The starting design is an antibody Fv modelled against a post-transcriptional regulator from Bacillales, where it sits across a largely helical surface.

The target sequence, which may be one domain of the protein: MDLASKQDWFSEVESICQSKAEEFALLGYDNVTAQDIWECVTQGYKEIPPLHRMVNDILSLKPNKYMNYLMIQMYRNS

The starting Fv: VH: EVKLEESGGGLVQPGGSMKLSCAASGFDFDFYILDWVRQSPEKGLEWVAEIMEENGGIAIHYAESVKGRFTVSRDDSKSSVYLQMNSLRAEDTGIYYCSGELQYYWGQGTLVTVSA VL: QVVLTQSPGIMSASPGEKVTITCSASSSVNLLYWFQQKPGTSPKLWIYSPHLLNSGVPARFRGSGSGTSYSLTISRMEAEDAATYYCQQLHGGTQTFGGGTKLEIK

Folding the sequences together gives this model.
Amino acid sequence: MDLASKQDWFSEVESICQSKAEEFALLGYDNVTAQDIWECVTQGYKEIPPLHRMVNDILSLKPNKYMNYLMIQMYRNS
Amino acid sequence: EVKLEESGGGLVQPGGSMKLSCAASGFDFDFYILDWVRQSPEKGLEWVAEIMEENGGIAIHYAESVKGRFTVSRDDSKSSVYLQMNSLRAEDTGIYYCSGELQYYWGQGTLVTVSA
Amino acid sequence: QVVLTQSPGIMSASPGEKVTITCSASSSVNLLYWFQQKPGTSPKLWIYSPHLLNSGVPARFRGSGSGTSYSLTISRMEAEDAATYYCQQLHGGTQTFGGGTKLEIK
Repeated sequence: MDLASKQDWFSEVESICQSKAEEFALLGYDNVTAQDIWECVTQGYKEIPPLHRMVNDILSLKPNKYMNYLMIQMYRNS
Repeated sequence: EVKLEESGGGLVQPGGSMKLSCAASGFDFDFYILDWVRQSPEKGLEWVAEIMEENGGIAIHYAESVKGRFTVSRDDSKSSVYLQMNSLRAEDTGIYYCSGELQYYWGQGTLVTVSA
Repeated sequence: QVVLTQSPGIMSASPGEKVTITCSASSSVNLLYWFQQKPGTSPKLWIYSPHLLNSGVPARFRGSGSGTSYSLTISRMEAEDAATYYCQQLHGGTQTFGGGTKLEIK
């Protein structure tokens, strides 16, 4: 999935990603942005899924899964 | 909701071949790192191989002990990853797990016994 | 390449005792995970890099360390904590596990 396609879709779901980031902040996970949520959720997408699946993936994202995503990024860059 | 299930294990003679499968359900096929990890009483847990998606393609890595003998492949249409094992040795005996997202998810394992 | 040495190999602890398990690396590592495994089951990710508890892990567990020296600590041993614990280091393209520490309840 190319960056231009991901960015176009981000504008469609940005408010939901922001709500998730705020949920994480209430649970003590500060410094997470809407863009960070989006990158985490979409990292593995090979093609754009239906909107309802993107929304479900964003809404179901848990803090420990997000933290594991950060570990994956560290692994890839090592 | 996310499940990994290994299959294909059994008894094989040294020098033989065997193919293991790891079927994913509840995974979007867009999950992009899967590992094979094996376990034996003698060596404990031992990482075997990984297949990882990156921008611009697929990255595959192997432990030195299996390089040249084992091959990982992926079939997205079946939500499956495979481990082809050739030139098997007694020291390859163990329970083979597939795991996802840097061992965040684990299957139940499948037993491979290499014995004369 | 990186060798992880866990110590001790086997230990026993009474309920309420503090338990410390160590994992030493032959060279500095960036990511270190701990797994708990009970007989007949798959390993479970317990602590990741190096102090974050996975979901459902009791607060009596703590991970600590950096560089080449890491530890898993249980502040007060419980019967359900009896298991084998493994450490794992991760670098892009290679991963290694420690030999394990079998923790038994007295």

Binder residues carry H: or L: for the heavy or light chain and are numbered sequentially, not by an antibody scheme. Target residues have no prefix. The target's Tyr75 lies between the chains, surrounded by H:Ile33, H:Leu102, L:Leu31 and L:Leu90 and hydrogen-bonded to H:Glu50 and L:Gln95. The light chain covers Met67 and Met71, while binder tyrosines reach the polar Asn64, Lys65 and Asn68.

All structures and changes in binding here come from computation, not experiment. Each candidate is compared with its parent, the best design so far, and its swaps carry forward only if it improves on that parent.

## Candidate 1: H:Ile33Leu

Swapping H:Ile33 for leucine leaves predicted affinity about the same. Both isomers rest against Tyr75, so this CDR-H1 site seems to tolerate either branching pattern.

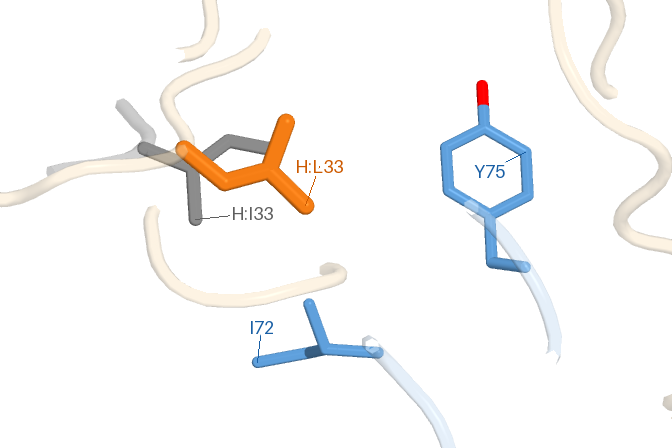
H:Ile33Leu beside Ile72 and Tyr75, with the old side chain gray, the new one orange and target residues blue. These views use one predicted model apiece and draw its polar contacts as dashes; only those that persist from model to model count as bonds in the text.

## Candidate 2: H:Ile33Leu and L:Gly92Leu

Pairing H:Ile33Leu with L:Gly92Leu gives a better predicted binder, which becomes the parent. In CDR-L3, L:Leu92 keeps glycine's backbone hydrogen bond to Ser78 and adds a side chain against Tyr75. H:Glu53 also gains a backbone hydrogen bond to Arg76. Since the heavy-chain swap is neutral alone, the extra nonpolar cover from L:Leu92 is the likely cause.

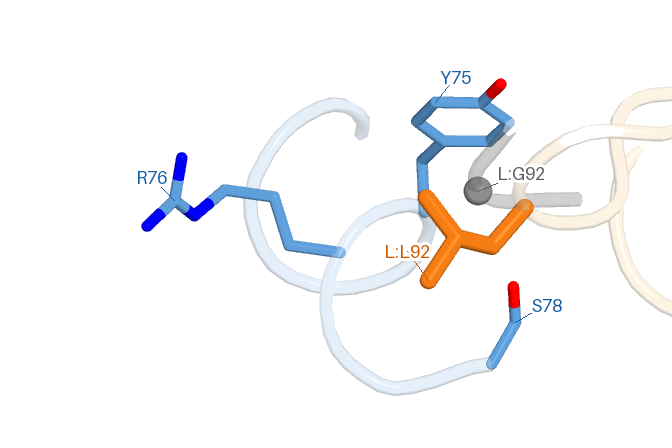
L:Gly92Leu with Tyr75, Arg76 and Ser78.

## Candidate 3: H:Tyr32Asp and L:Asn54Asp

Together, H:Tyr32Asp and L:Asn54Asp make little difference to predicted binding. The short H:Asp32 gives up tyrosine's hydrogen bond to Gln43 and most of its contact with Gln43 and Arg76, while L:Asp54 gains a hydrogen bond to Asn64. Loss and gain may cancel.

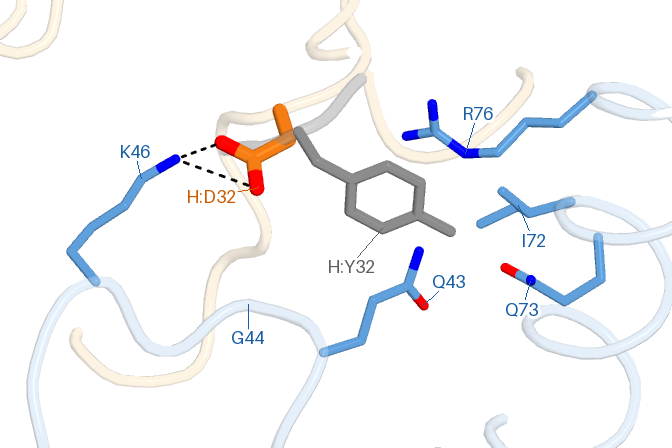
H:Tyr32Asp near Gln43, Gly44, Lys46 and Arg76.

## Candidate 4: H:Asp30His and H:Glu50Trp

With H:Asp30His and H:Glu50Trp, predicted affinity is far lower, and the Fv cannot be placed reliably. In the parent, H:Asp30 only grazes the target, whereas H:Glu50 hydrogen-bonds to Tyr75. A bulky tryptophan could break that bond and crowd the site, though neither swap is tested alone.

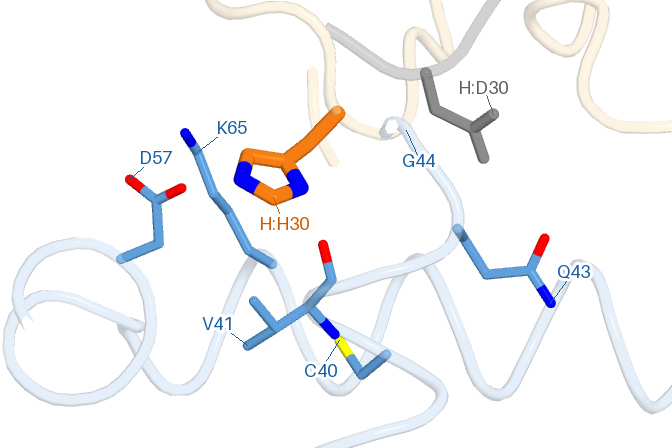
H:Asp30His in the neighbourhood of Gln43 and Gly44.

## Candidate 5: H:Phe29Leu

H:Phe29Leu is expected neither to help nor to hurt. Neither side chain makes lasting contact with the target. Elsewhere, a salt bridge from H:Asp76 to Lys46 and a contact between L:His91 and Ser78 disappear at no apparent cost.

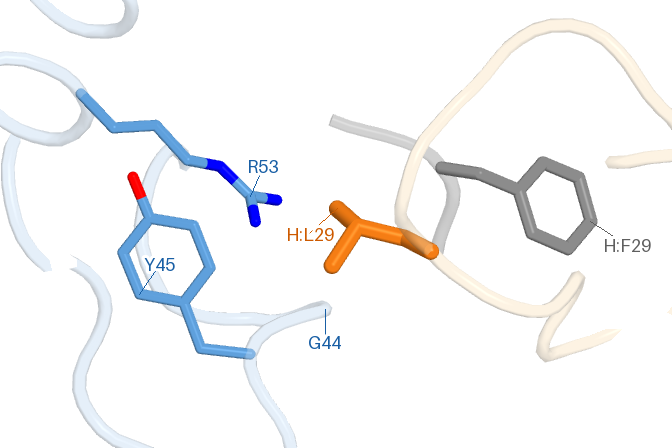
H:Phe29Leu with Gly44, Tyr45 and Arg53.

## Candidate 6: CDR-H1, CDR-H3 and CDR-L2

Combining H:Asp28Thr, H:Tyr32Asp, H:Gln103Gly and L:His51Ser yields higher predicted affinity, and all four swaps pass into the new parent. This time H:Asp32 trades tyrosine's contacts for a salt bridge with Lys46, and H:Tyr104 settles against Asn64. H:Thr28 only brushes the target, and the other two sites have no stable contact before or after.

The charge pairing is a plausible contributor, but the same aspartate brings no net gain in candidate 3, so the credit stays with the group.

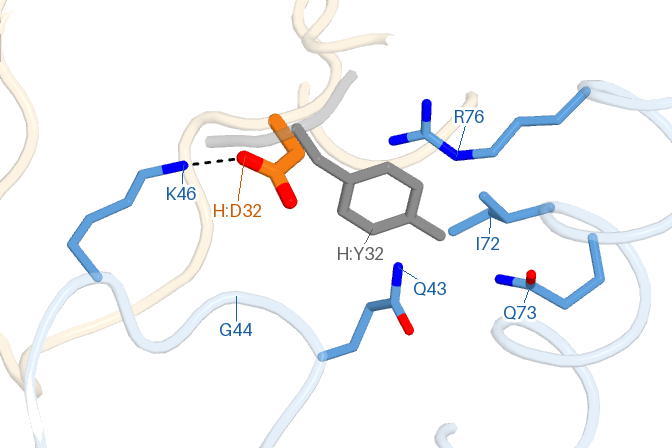
H:Tyr32Asp alongside Gln43, Lys46 and Arg76.

## Candidate 7: L:Tyr33Asp

On its own, L:Tyr33Asp makes a better predicted binder and becomes the parent. The tyrosine hydrogen-bonds to Asn68 and leans on Met71, while aspartate hardly reaches Met71. However, H:Leu102 and L:Leu90 now both touch that methionine. Removing the ring may let these leucines close around its flexible, nonpolar side chain, outweighing the lost bond.

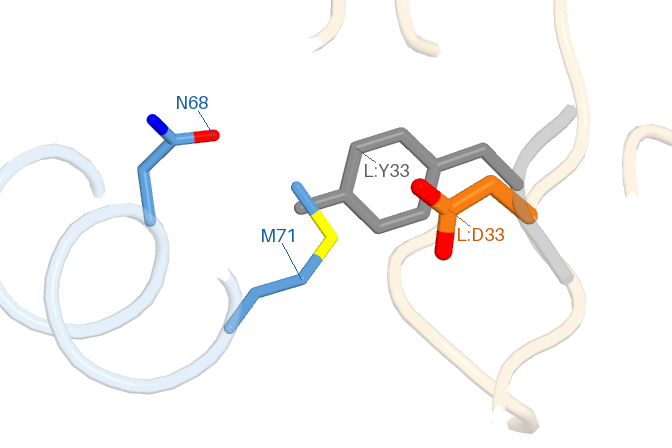
L:Tyr33Asp next to Asn68 and Met71.

## Candidate 8: CDR-H3 and the light chain

The set H:Tyr105Leu, L:Leu31Phe, L:Tyr48Asn and L:Ser55Thr is expected to hurt. L:Phe31 adds contact with Met71 and L:Thr55 bonds to Asn64, but hydrogen bonds vanish from H:Tyr105 to Lys65 and from L:Tyr48 to the Asn64 backbone. CDR-L3 also loses backbone bonds to Tyr75 and Ser78. The new contacts apparently cannot replace this polar network.

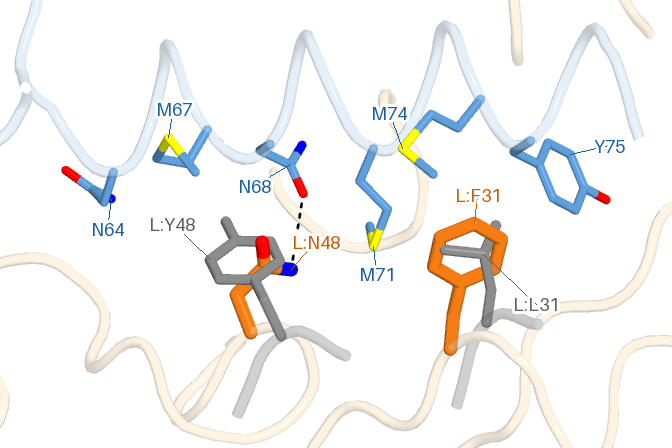
L:Leu31Phe and L:Tyr48Asn with Asn64, Asn68, Met71, Met74 and Tyr75.

## Candidate 9: L:Asp33Tyr and L:Leu92Pro

Reverting with L:Asp33Tyr while adding L:Leu92Pro lowers predicted affinity. The tyrosine regains its bond to Asn68, but H:Leu102 and L:Leu90 lose Met71, mirroring candidate 7. Proline still touches Tyr75 but loses the backbone bond to Ser78, perhaps because it lacks an amide hydrogen or reshapes the loop. Either swap could contribute.

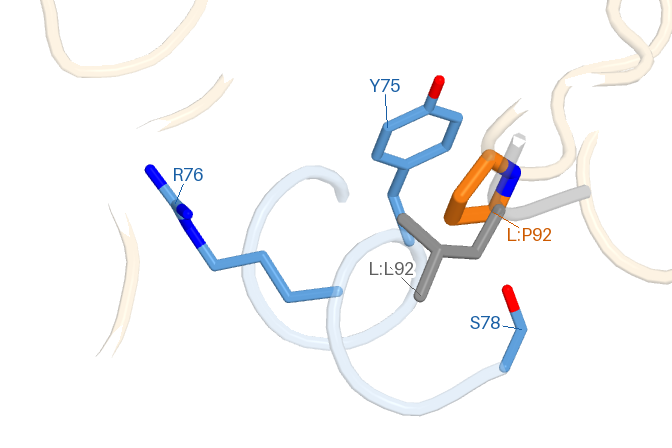
L:Leu92Pro beside Tyr75, Arg76 and Ser78.

## Candidate 10: L:Leu90Tyr

L:Leu90Tyr alone produces a far poorer predicted binder. Leucine spans Met71 and Tyr75, whereas tyrosine keeps only Tyr75, and the salt bridge from H:Glu101 to Lys65 is lost too. The larger, more rigid ring probably fits badly and shifts the surrounding interface.

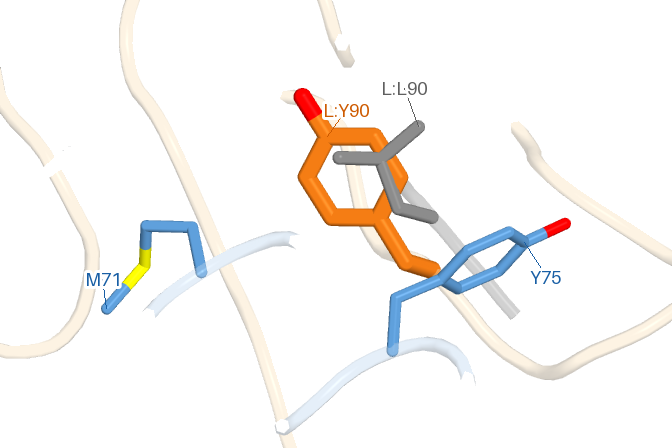
L:Leu90Tyr with Met71 and Tyr75.

## Candidate 11: CDR-H1, CDR-L2 and CDR-L3

After H:Phe29Val, L:Leu52Phe, L:Asn54Ile and L:Leu90Ala, predicted affinity is much lower. L:Phe52 still covers Met67, but L:Ile54 cannot keep the hydrogen bond to Asn64, and L:Ala90 no longer reaches Met71. The links from H:Glu101 to Lys65 and the hydrogen bond from L:Gln95 to Tyr75 also go. Alanine may leave a hollow where leucine fits, although the other swaps could share the blame.

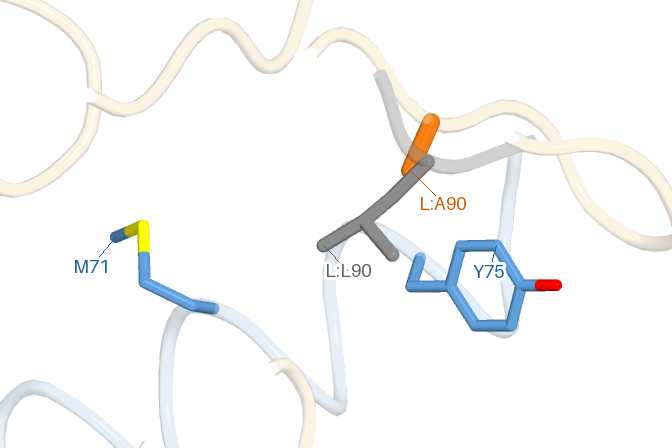
L:Leu90Ala near Met71 and Tyr75.

## Candidate 12: H:Glu53Asp and H:Leu102Pro

H:Glu53Asp with H:Leu102Pro is expected to hurt badly, and no dependable binding arrangement emerges. In the parent, H:Glu53 bonds to Arg76 through its backbone, which aspartate could also do, while H:Leu102 touches Met71, Ile72 and Tyr75. Proline is the stronger suspect, since it would shrink that contact and constrain CDR-H3.

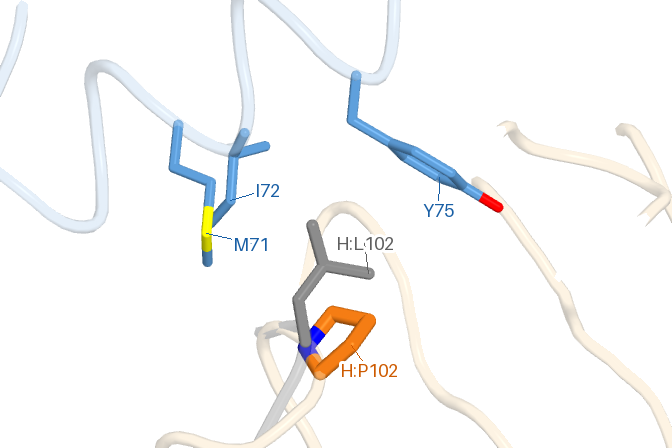
H:Leu102Pro laid onto the parent's pose, with Met71, Ile72 and Tyr75.

## Candidate 13: L:Leu90Pro

The single swap L:Leu90Pro sends predicted affinity far lower. Its placement is too uncertain to read new contacts. Proline plausibly loses leucine's reach across Met71 and Tyr75 and distorts the base of CDR-L3.

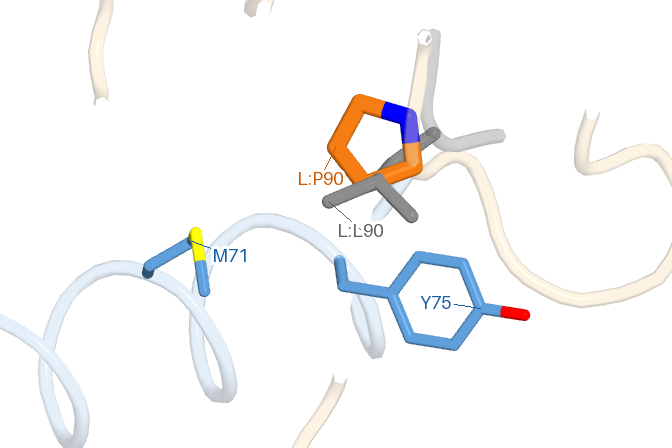
L:Leu90Pro superimposed on the parent's pose, beside Met71 and Tyr75.

## Candidate 14: CDR-H1 and CDR-L2

Bringing in H:Phe29Val, H:Phe31Met, H:Leu33Asp and L:Ser55Gly gives a much poorer predicted binder with no trustworthy placement. The parent uses H:Phe31 against Gln43, L:Ser55 against Asn64, and H:Leu33 against Ile72 and Tyr75. Burying aspartate's charge on that last, nonpolar patch is a likely penalty, though it is not isolated here.

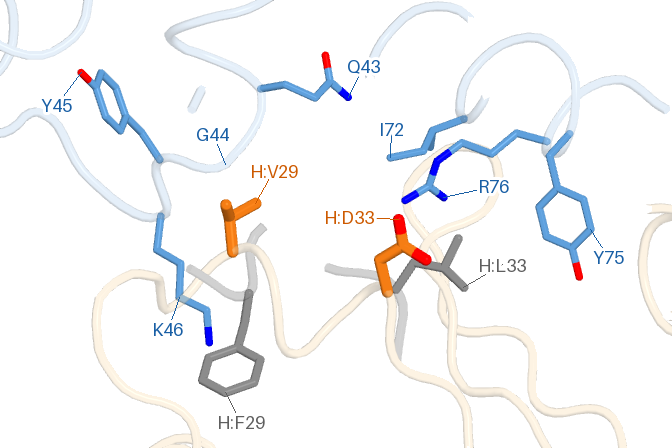
H:Leu33Asp and H:Phe29Val laid onto the parent's pose, with Gln43, Lys46, Ile72 and Tyr75.

## Candidate 15: Swaps in both chains

With H:Phe29Gly, H:Glu50Met, L:Leu31Met and L:Tyr48Asn, predicted affinity is lower. H:Met50 loses glutamate's hydrogen bond to Tyr75, and L:Gly93 loses its backbone bond to the same residue. L:Asn48 holds Asn68 but lets go of Asn64 and Met71. Added contacts, including L:Met31 against Met71, seem insufficient to compensate, and H:Gly29 merely skims the target.

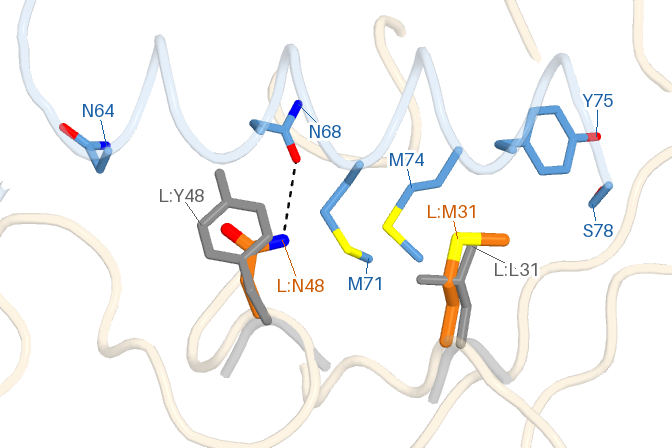
L:Leu31Met and L:Tyr48Asn with Asn64, Asn68, Met71, Met74 and Tyr75.

## Candidate 16: L:Leu92Asn and L:Gln95Phe

The CDR-L3 pair L:Leu92Asn and L:Gln95Phe is expected to hurt. Both sites lose their close fit against Tyr75, along with the hydrogen bonds from L:Leu92 to Ser78 and L:Gln95 to Tyr75. Phenylalanine has no polar group to replace glutamine's amide, so the placement of polar and nonpolar groups around Tyr75 appears to matter.

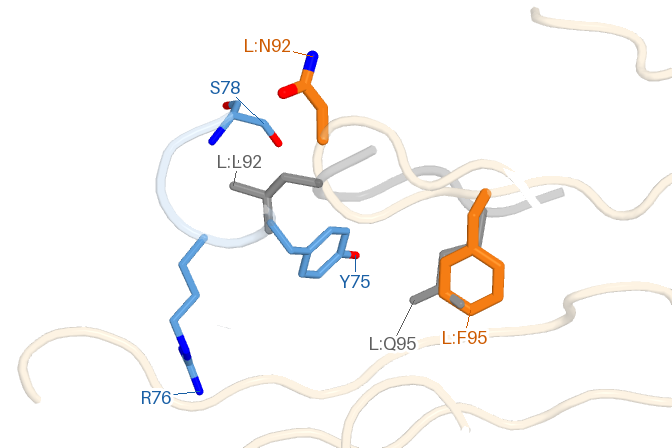
L:Leu92Asn and L:Gln95Phe around Tyr75, Arg76 and Ser78.

## Candidate 17: The heavy-chain loops and CDR-L2

Together, H:Asp30Asn, H:Glu53Asp, H:Leu102Phe and L:Leu52Ile make a far poorer predicted binder. The contacts do not explain so large a drop. L:Ile52 largely loses Met67, but H:Asn30 bonds to the Gly44 backbone, H:Asp53 gains a salt bridge with Lys46, and H:Phe102 keeps leucine's partners. Crowding by the ring is one possibility.

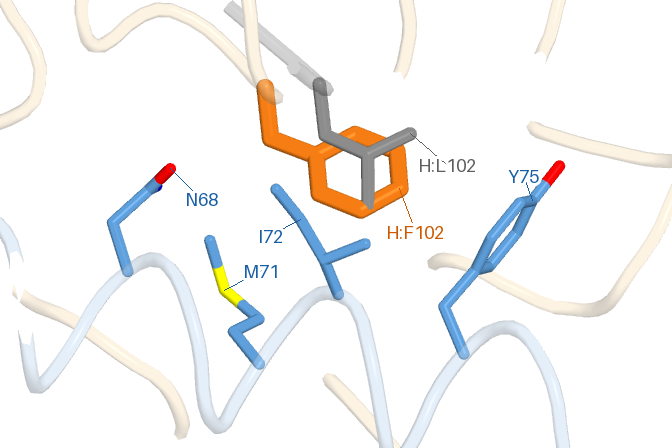
H:Leu102Phe with Asn68, Met71, Ile72 and Tyr75.

## Candidate 18: H:Phe31Tyr

Adding a hydroxyl through H:Phe31Tyr leaves predicted affinity essentially unchanged. The contact with Gln43 disappears, suggesting that it contributes little.

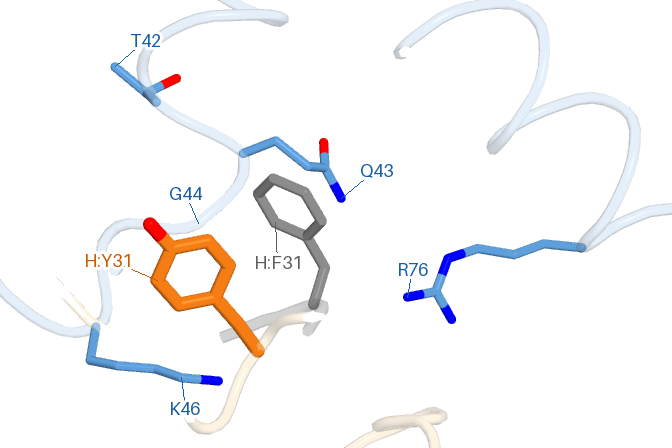
H:Phe31Tyr near Gln43, Gly44 and Lys46.

## The final design and what the target wants

Candidate 7 is the overall best, a far better predicted binder than the start, with an interface modelled at moderate confidence. It carries H:Asp28Thr, H:Tyr32Asp, H:Ile33Leu, H:Gln103Gly, L:Tyr33Asp, L:His51Ser and L:Gly92Leu.

Its sequence: VH: EVKLEESGGGLVQPGGSMKLSCAASGFTFDFDLLDWVRQSPEKGLEWVAEIMEENGGIAIHYAESVKGRFTVSRDDSKSSVYLQMNSLRAEDTGIYYCSGELGYYWGQGTLVTVSA VL: QVVLTQSPGIMSASPGEKVTITCSASSSVNLLDWFQQKPGTSPKLWIYSPSLLNSGVPARFRGSGSGTSYSLTISRMEAEDAATYYCQQLHLGTQTFGGGTKLEIK

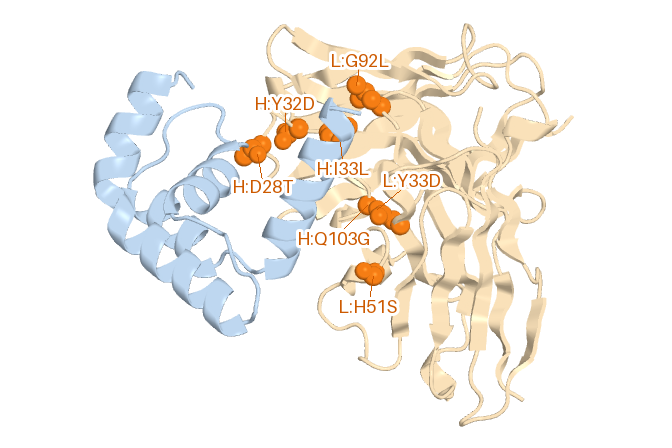
The final complex, with the target pale blue, the binder pale orange and side chains that differ from the start as orange spheres.

The predictions favor aliphatic side chains fitted around Met71, Ile72 and Tyr75, supplied by H:Leu33, H:Leu102, L:Leu90 and L:Leu92. The evidence is clearest for L:Leu90, where tyrosine or proline alone is very costly. Nearby, the small L:Asp33 is preferred to tyrosine, probably because it leaves the leucines room.

They also favor keeping the polar partners around that patch: H:Glu50 and L:Gln95 for Tyr75, L:Tyr48 for Asn64 and Asn68, H:Glu101 and H:Tyr105 for Lys65, and the CDR-L3 backbone for Tyr75 and Ser78. This support comes mostly from combined swaps and is less certain. The peripheral H:Phe29 and H:Phe31 each tolerate a conservative change.

The changes to avoid are those that accompany predicted losses at the centre of the interface: prolines in the contacting loops, bulky rings in place of well-fitted side chains, and a charge in place of H:Leu33.